The target is a DUF402 domain-containing protein from Actinomycetes, and the sequence used may be only one domain of it.

Target sequence: MPGEQPRFEPGTPVRGQYSKWGGARHHGADLVYLGADEHGDWLGDPVGNQWSGGPKSFESVSDNVLLVPPDRGSTAMFYSAHPEQAFELYCDITTVPVWDGTHVTAVDLDLDVIRRFDGSWFVDDEDEFAEHRVSYGYPVEVVAAAEAECARVADEIRSGATRLAMETAEPWFAAFRRLRRV

Starting binder, the first template: GKTPLERLNEEAQRRRTAITERAAEELARSGKSIPERAEILIPLHVALVVERNRRYYALKAELARAAQ

Folding the sequences together gives this model.
């Protein structure tokens, strides 16, 4: 079945790399392959992990799992609860992620859809998107794709779609914890 | 000057921009709908990003070995 065959053994190092359409490289990190299900490939982002290459570097304050879908123009990071972690779910609107060996690449298109632990949600960086569509010269095709996927993700969050529910991520958090115990 | 990795990134960006802009112009004249054009243009751009990433990481590894 499409999207259910794992690419690698659990624990395989994966390089996750976001880029910008017309700018320099964006954030990237070394991640841990967890497996695959009907929603796509799941990667572990360990506490303390360094995300670098963008305007600011940052460090993961909790263990997180990243969903890399096979045919969606977005990625979804699910976060463990932690006093310093404001968001439960962070969806980046991107091009459809592409695998090349153990590297996965997506072009970040600015828009984000974010869910907080209390269930509230919002779209972020609409002003950045407006600015970058001019400064990076987004073709109309890119603008249309980004807006369509942003609306689709927002609707999934609003409606409680299974793909973006924490329940769906829970087995992958458990798998990640098992790998970390060794 | 610029480091070898910075030069690679700048060259790749210029190439990516030129190819993508030319393709977008051709697609705009094709009679295809915007979604149909996106299905062609976006994967083309991403393929160029992946090409750059391969070159970038290969060069980075080479420089790290040379510094040993």
């Amino acid at each position: 079945m499409p999207g259910e065959q794992p690419r690698f053994e659990p624990g395989t190092p994966v390089r996750g790399q976001y880029s910008k359409w017309g700018g320099a490289r964006h954030h990237g990190a070394d991640l841990v392959y967890l497996g695959a299900d009907e929603h796509g490939d799941w990667l572990g982002d360990p506490v303390g992990n360094q995300w670098s290459g963008g305007p600011k570097s940052f460090e993961s304050v909790s263990d997180n799992v990243l969903l890399v879908p096979p045919d969606r123009g977005s990625t979804a990071m699910f976060y463990s609860a932690h006093p310093e972690q404001a968001f439960e779910l962070y969806c980046d609107i991107t091009t459809v992620p592409v695998w090349d060996g153990t590297h996965v690449t997506a072009v970040d298109l600015d828009l984000d859809v974010i869910r907080r632990f209390d269930g509230s949600w919002f779209v972020d960086d609409e002003d950045e998107f407006a600015e970058h569509r001019v400064s990076y010269g987004y073709p109309v095709e890119v603008v249309a794709a980004a807006e369509a996927e942003c609306a689709r993700v927002a609707d999934e969050i609003r409606s409680g779609a299974t793909r973006l529910a924490m329940e769906t991520a829970e087995p992958w958090f458990a798998a990640f914890r098992r790998l970390r115990r060794v | 000057g610029k480091t070898p990795l910075e030069r690679l990134n700048e060259e790749a960006q210029r190439r990516r921009t030129a190819i993508t802009e030319r393709a977008a112009e051709e697609l705009a004249r094709s009679g295809k709908s915007i979604p149909e054009r996106a299905e062609i243009l976006i994967p083309l751009h991403v393929a160029l990003v992946v090409e750059r990433n391969r070159r970038y990481y290969a060069l980075k590894a080479e420089l790290a070995r040379a510094a040993q």

Every structure here is a computed model, and every verdict on binding is inferred from such models; nothing has been measured.

## Variant 1: A38→K and L41→K

This pair is predicted to weaken binding severely, so the template is unchanged. Both residues lie on the binder's helix 2, where A38 rests against target E141 and L41 covers target P139 and E141. With two lysines the model no longer places the binder with confidence, so no new contacts can be read. Lysine's charge could suit E141, but it probably sits poorly where L41 makes nonpolar contact with P139. The two substitutions cannot be separated.

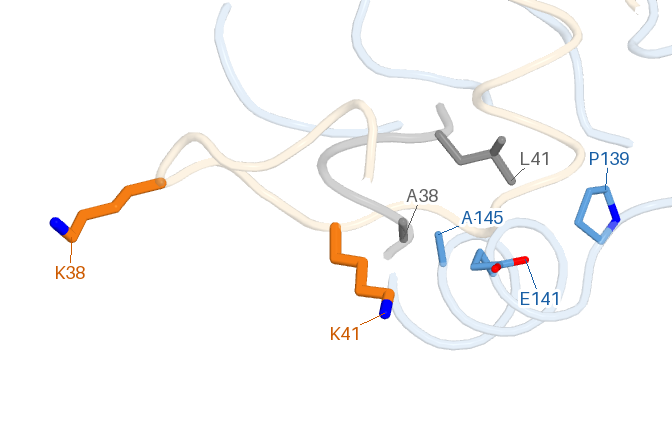
A38→K and L41→K near target P139, E141 and A145, with old side chains gray, new ones orange and target residues blue; the variant is laid onto the earlier pose. Each close-up shows one of several predicted models, with close polar atoms joined by dashes; the discussion ignores those that don't recur across predictions.

## Variant 2: V46→M

Predicted affinity is far lower with methionine, and valine stays. V46, in the middle of helix 2, nestles against target T95 and V98. Methionine is also nonpolar, so polarity is not the issue; its longer side chain may simply not fit the space valine fills. The binder's placement becomes uncertain, which leaves that as a guess.

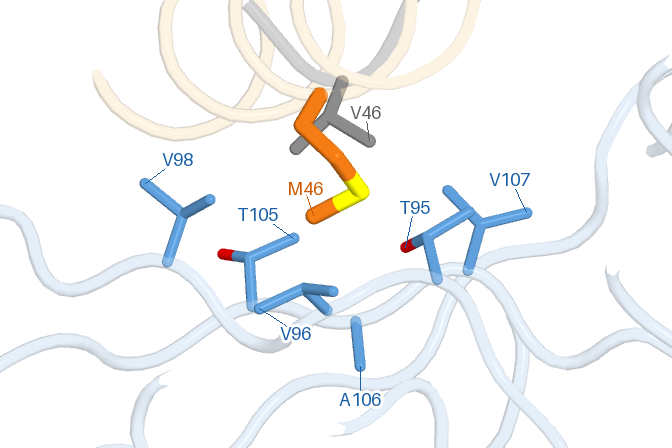
V46→M with target T95, V96, V98, T105, A106 and V107, the variant laid onto the earlier pose.

## Variant 3: R37→H

Here too the model predicts a large loss, and the substitution is dropped. R37 on helix 2 lies along target E141 and forms a salt bridge with it. Histidine is shorter and mostly neutral at physiological pH, so it probably cannot replace that charge pairing. The variant has no reliable docked position in which to check.

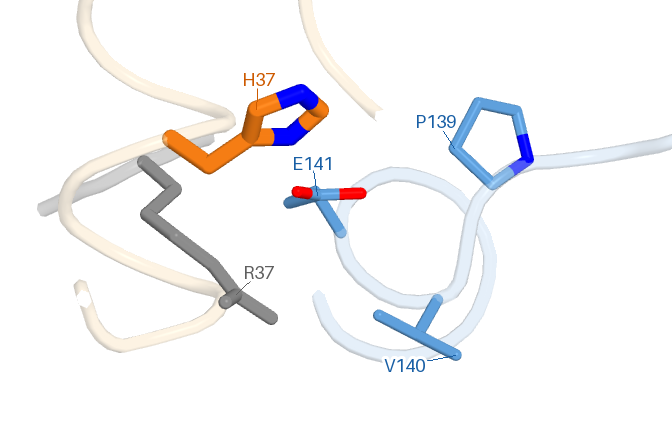
R37→H with target P139, V140 and E141, the variant laid onto the earlier pose.

## Variant 4: H45→G

Removing this side chain is predicted to impair binding badly, and the template keeps its histidine. H45 faces the target's loop tryptophan, W21, from helix 2. Glycine has no side chain to offer that large aromatic surface, a likely reason for the loss. The model docks the binder differently, with G45 only grazing target G11 and V32.

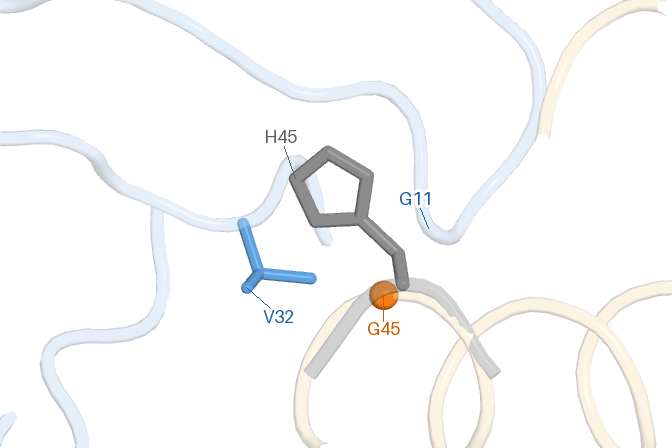
H45→G with target G11 and V32, the old binder laid onto the new pose.

## Variant 5: Q13→E and A38→V

The double variant is predicted to bind much worse, and neither substitution is kept. Q13, on helix 1, touches target G22, while A38 on helix 2 lies against target E141. Glutamate adds a negative charge at the first site; valine adds nonpolar bulk beside an acidic residue at the second, which may be unwelcome. Without a dependable pose, the blame cannot be divided between them.

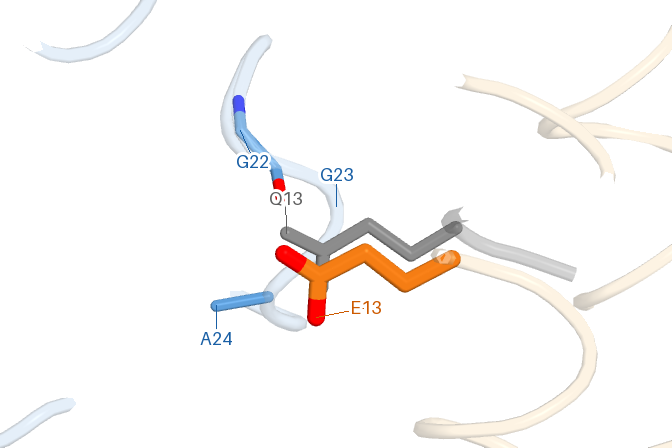
Q13→E with target G22, G23 and A24.

## Variant 6: N9→D

This substitution is predicted to strengthen binding, and D9 is carried forward into the template. N9 sits on helix 1, at the edge of the interface, where it makes only marginal contact with target R25. An aspartate near an arginine sounds favorable, yet D9 holds no lasting contact with the target in the model. The contacts therefore do not explain the gain.

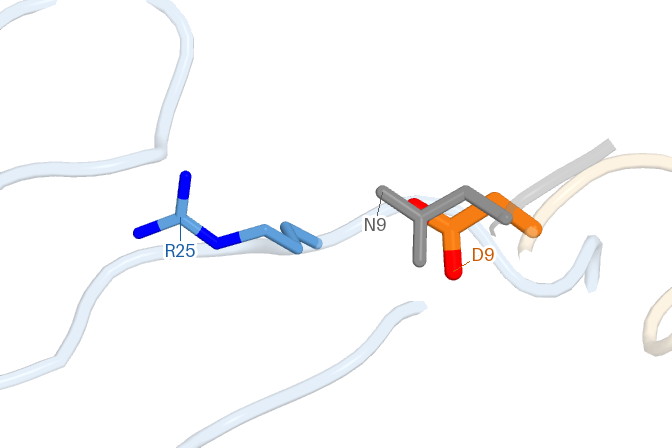
N9→D with target R25.

## Variant 7: Y57→S

With serine at position 57, the variant is predicted to bind worse than the D9 template, which stands. Y57, towards the end of helix 2, hydrogen-bonds to target Q17 and lies against target H103. Serine keeps a hydroxyl but is much smaller, and it loses both contacts; its short reach is the probable cause.

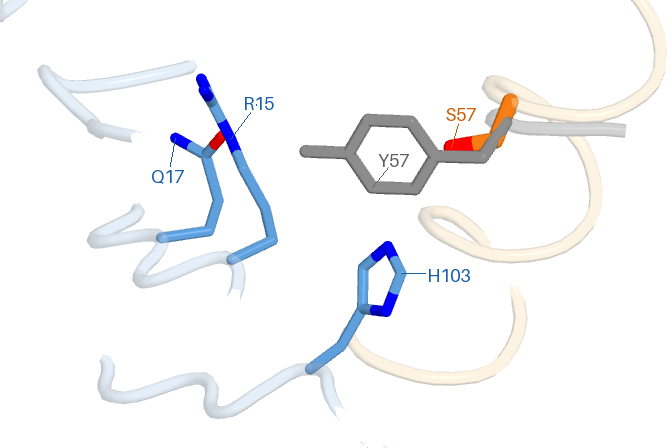
Y57→S with target R15, Q17 and H103.

## Variant 8: H45→L

Leucine at position 45 brings a large predicted loss, so histidine remains. L45 still covers target W21, which shows that nonpolar contact alone is not enough here. What leucine lacks is histidine's polar, aromatic ring, and that may matter beside a tryptophan. Elsewhere, binder R16 gives up its hydrogen bond to the backbone of target G23.

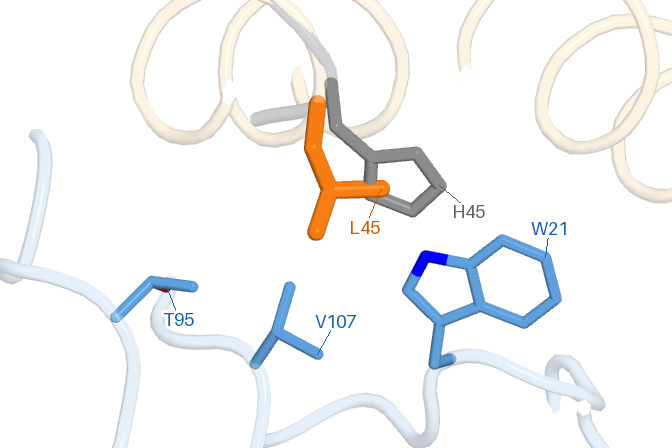
H45→L with target W21, T95 and V107.

## Variant 9: R52→L and N53→D

Together these substitutions are predicted to impair binding, and both are set aside. On helix 2, R52 sits uncomfortably near the like charge of target R25, and N53 hydrogen-bonds to target T105. L52 has no stable contact, while D53 exchanges the T105 bond for a salt bridge with R25 and a hydrogen bond to H103. R16 and H45 also gain hydrogen bonds to the backbone of target G22, as Q13 loses its own. On paper much of this looks favorable, so the contacts do not account for the result.

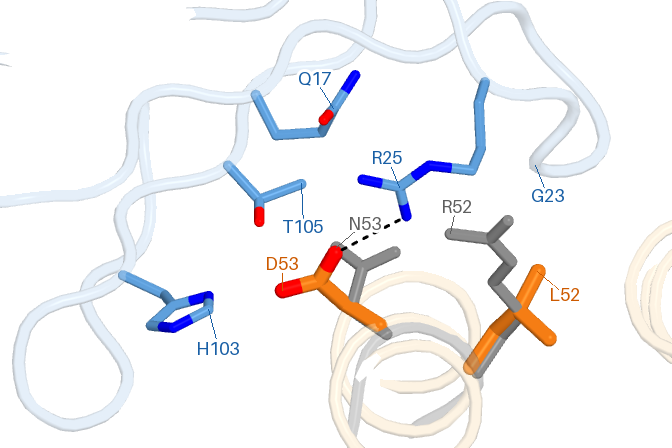
R52→L and N53→D with target Q17, G23, R25, H103 and T105.

## Variant 10: R37→V and L41→E

A large drop in predicted affinity follows, and the template is retained. R37 pairs with target E141, and L41 covers E141 and P139. Valine removes the positive charge, while glutamate places a negative one close to E141, so attraction probably gives way to repulsion. The binder's position is no longer predicted with confidence, and the two effects remain entangled.

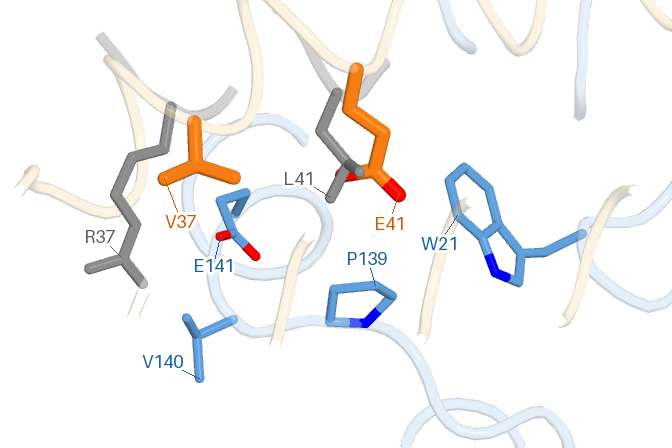
R37→V and L41→E with target W21, P139, V140 and E141, the variant laid onto the earlier pose.

## Variant 11: H45→M

Methionine is predicted to weaken binding strongly, and H45 stays. M45 keeps hold of target W21, and there are new contacts elsewhere, I34 with target E141 and R52 with target R25, though V50 lets go of target V98. As with leucine, a flexible nonpolar chain reaches the tryptophan but lacks the histidine ring, which is a plausible reason for the loss.

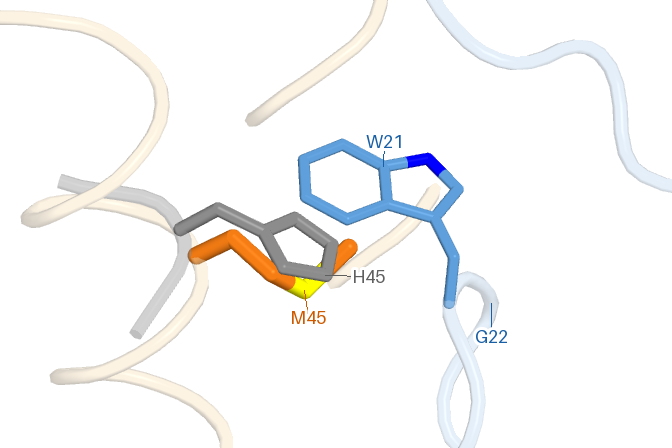
H45→M with target W21 and G22.

## Variant 12: I34→E and Y57→W

The pair is predicted to bind worse, and neither substitution is adopted. I34, near the start of helix 2, skims target V140, E141 and A144; E34 skims the same residues, but now with a negative charge near E141, which probably does not help. W57 keeps contact with target H103 and adds target R15, but loses the hydrogen bond to Q17. Binder A24 gains target P139 and V50 loses target V98. The result belongs to the pair.

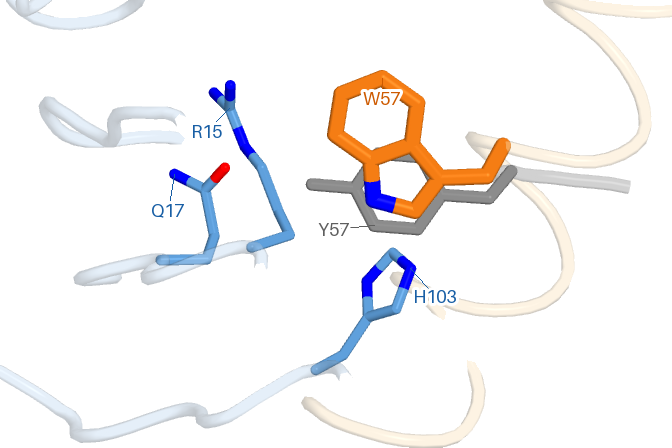
Y57→W with target R15, Q17 and H103.

## Variant 13: T20→V

Despite its modest size, this substitution carries a large predicted loss, and threonine is kept. T20 on helix 1 lies at the fringe of target W21, and V20 does the same. The two side chains are similar in size, valine lacking the hydroxyl. H45 even gains contact with target V107, so the contacts offer no explanation.

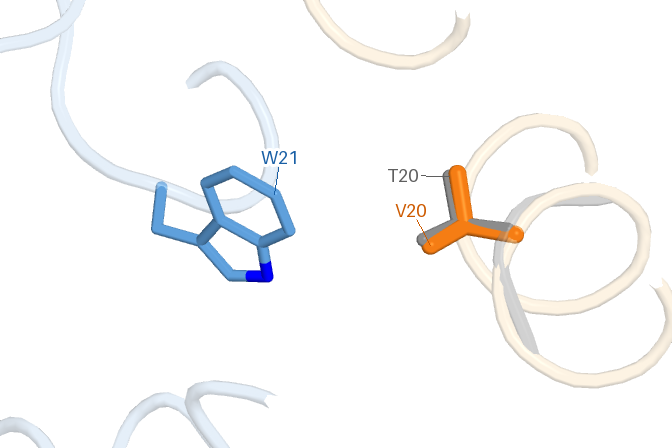
T20→V with target W21.

## Variant 14: R16→I and Y57→D

This combination is predicted to improve binding, and both substitutions join D9 in the template. On helix 1, R16 hydrogen-bonds to the backbone of target G23; I16 instead makes nonpolar contact with G22. On helix 2, D57 gives up Q17 but hydrogen-bonds to target H103, where an acidic group plausibly suits histidine. Around them, I42 reaches target W21, H45 hydrogen-bonds to the backbone of G22, and Q13 trades its bond to that backbone for contact with target A24. Neither substitution can claim the gain alone.

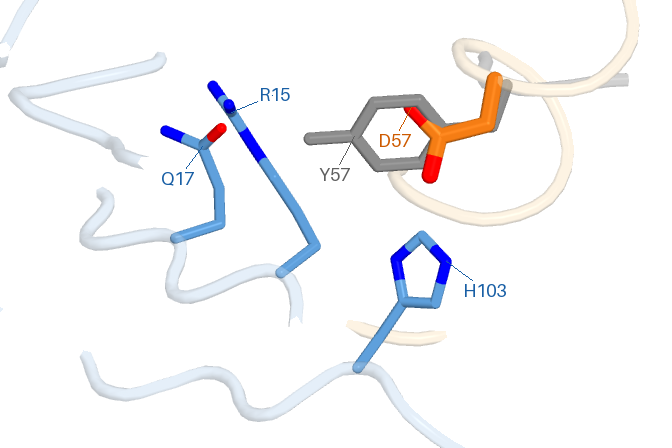
Y57→D with target R15, Q17 and H103.

## Variant 15: D9→N

Restoring asparagine leaves predicted affinity essentially unchanged, and the template keeps D9. N9 rests against target R25, which D9 only skims. The earlier advantage of aspartate does not reappear in this new setting, so the charge at position 9 seems to matter little here.

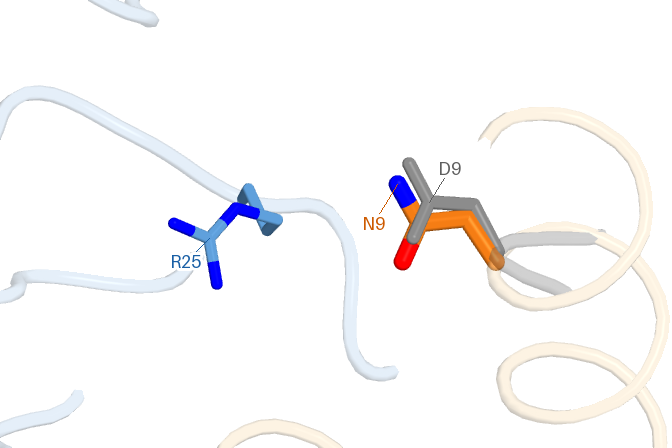
D9→N with target R25.

## Variant 16: R37→Y

Tyrosine at position 37 is predicted to impair binding greatly, and arginine stays. Y37 still lies against target E141, but the salt bridge is gone, and contact without a positive charge is probably a poor substitute. Neighbors loosen too: I34 leaves V140, L41 leaves E141 and I42 leaves W21, all on the target.

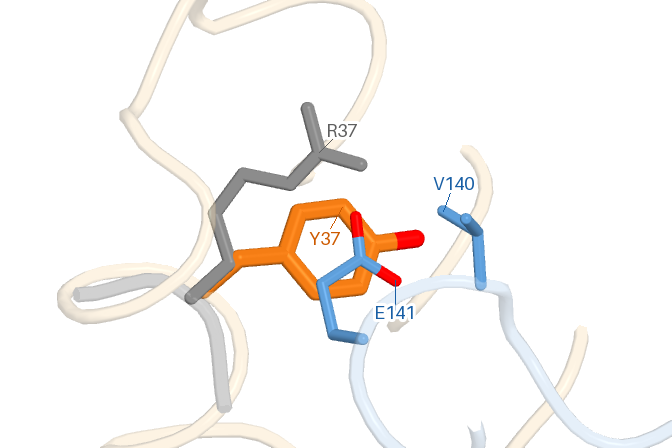
R37→Y with target V140 and E141.

## Variant 17: H45→L and R52→D

Predicted binding is much worse for this pair, and the template is untouched. H45 now contacts target W21 and G22 and hydrogen-bonds to the G22 backbone; R52 lies against target R25 despite their like charges. Aspartate might be expected to suit R25, but the binder shifts and neither new side chain keeps a lasting contact. Q13, T20 and I42 also lose their holds on the W21–G23 loop. Losing the histidine ring is a likely contributor, though the pair hides its share.

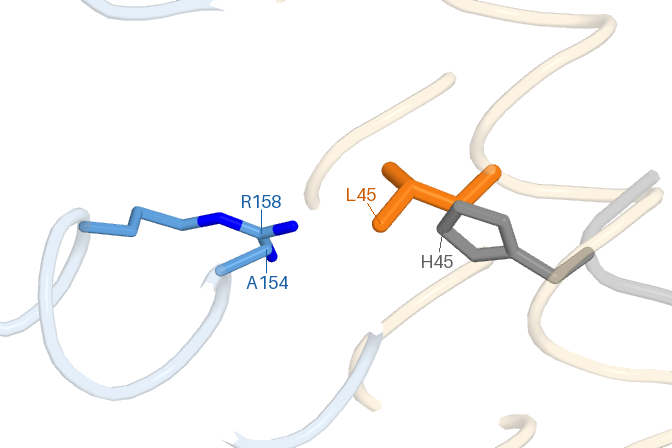
H45→L with target A154 and R158, the old binder laid onto the new pose.

## Variant 18: H45→R and D57→I

Another large predicted loss results, and neither substitution is accepted. R45 still covers target W21 and hydrogen-bonds to its backbone, but gives up G22. I57 touches target H103 without the hydrogen bond D57 makes, as expected of a nonpolar side chain. I16 loses G22 and I42 loses W21, while Q13 moves from A24 to G22. The separate costs cannot be told apart.

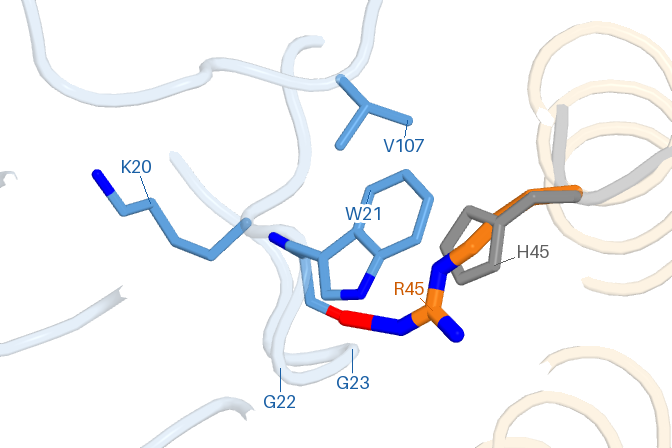
H45→R with target K20, W21, G22, G23 and V107.

## The resulting design

The best design carries N9→D, R16→I and Y57→D, and is predicted to bind far better than the starting binder, in a confidently modelled pose.

Final binder: GKTPLERLDEEAQRRITAITERAAEELARSGKSIPERAEILIPLHVALVVERNRRYDALKAELARAAQ

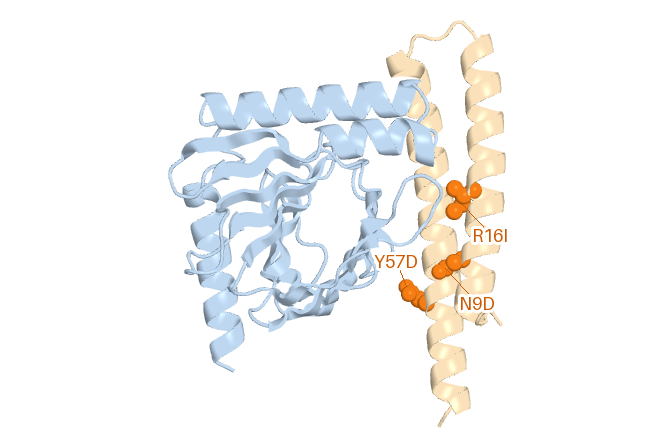
The whole final complex, target pale blue and binder pale orange, with the side chains that differ from the start as orange spheres.

## What this target wants from a binder

The predictions favor a binder whose helix 2 carries most of the interface, with helix 1 closing over the target's W21–A24 loop.

Position 45 gives the clearest lesson. Histidine is favored against W21; glycine, leucine and methionine each fail alone, and arginine fails in company. Size, nonpolar character or a hydrogen bond does not replace it.

Position 37 wants a positive charge for E141. Histidine and tyrosine fail singly, and valine fails alongside a second substitution. Around it, the predictions favor small A38 and nonpolar I34 and L41, with acidic groups kept away from E141, but these positions were altered only in pairs, so that advice is tentative.

Valine at 46 suits the T95 and V98 surface better than methionine. Threonine at 20 is worth keeping, for reasons the contacts do not show. V50 against V98, D100 and T105, and R54 paired with D100, look useful in the model but are untested.

Near H103, position 57 accepts aspartate when isoleucine is at 16; serine there is worse than tyrosine, and how much each partner contributes is unknown. Aspartate at 9 helps in the first template but is no better than asparagine in the later one. At 52 and 53, the changes tried bring no benefit, even when they appear to improve the charges around R25, a reminder that attractive contacts alone do not guarantee a better prediction.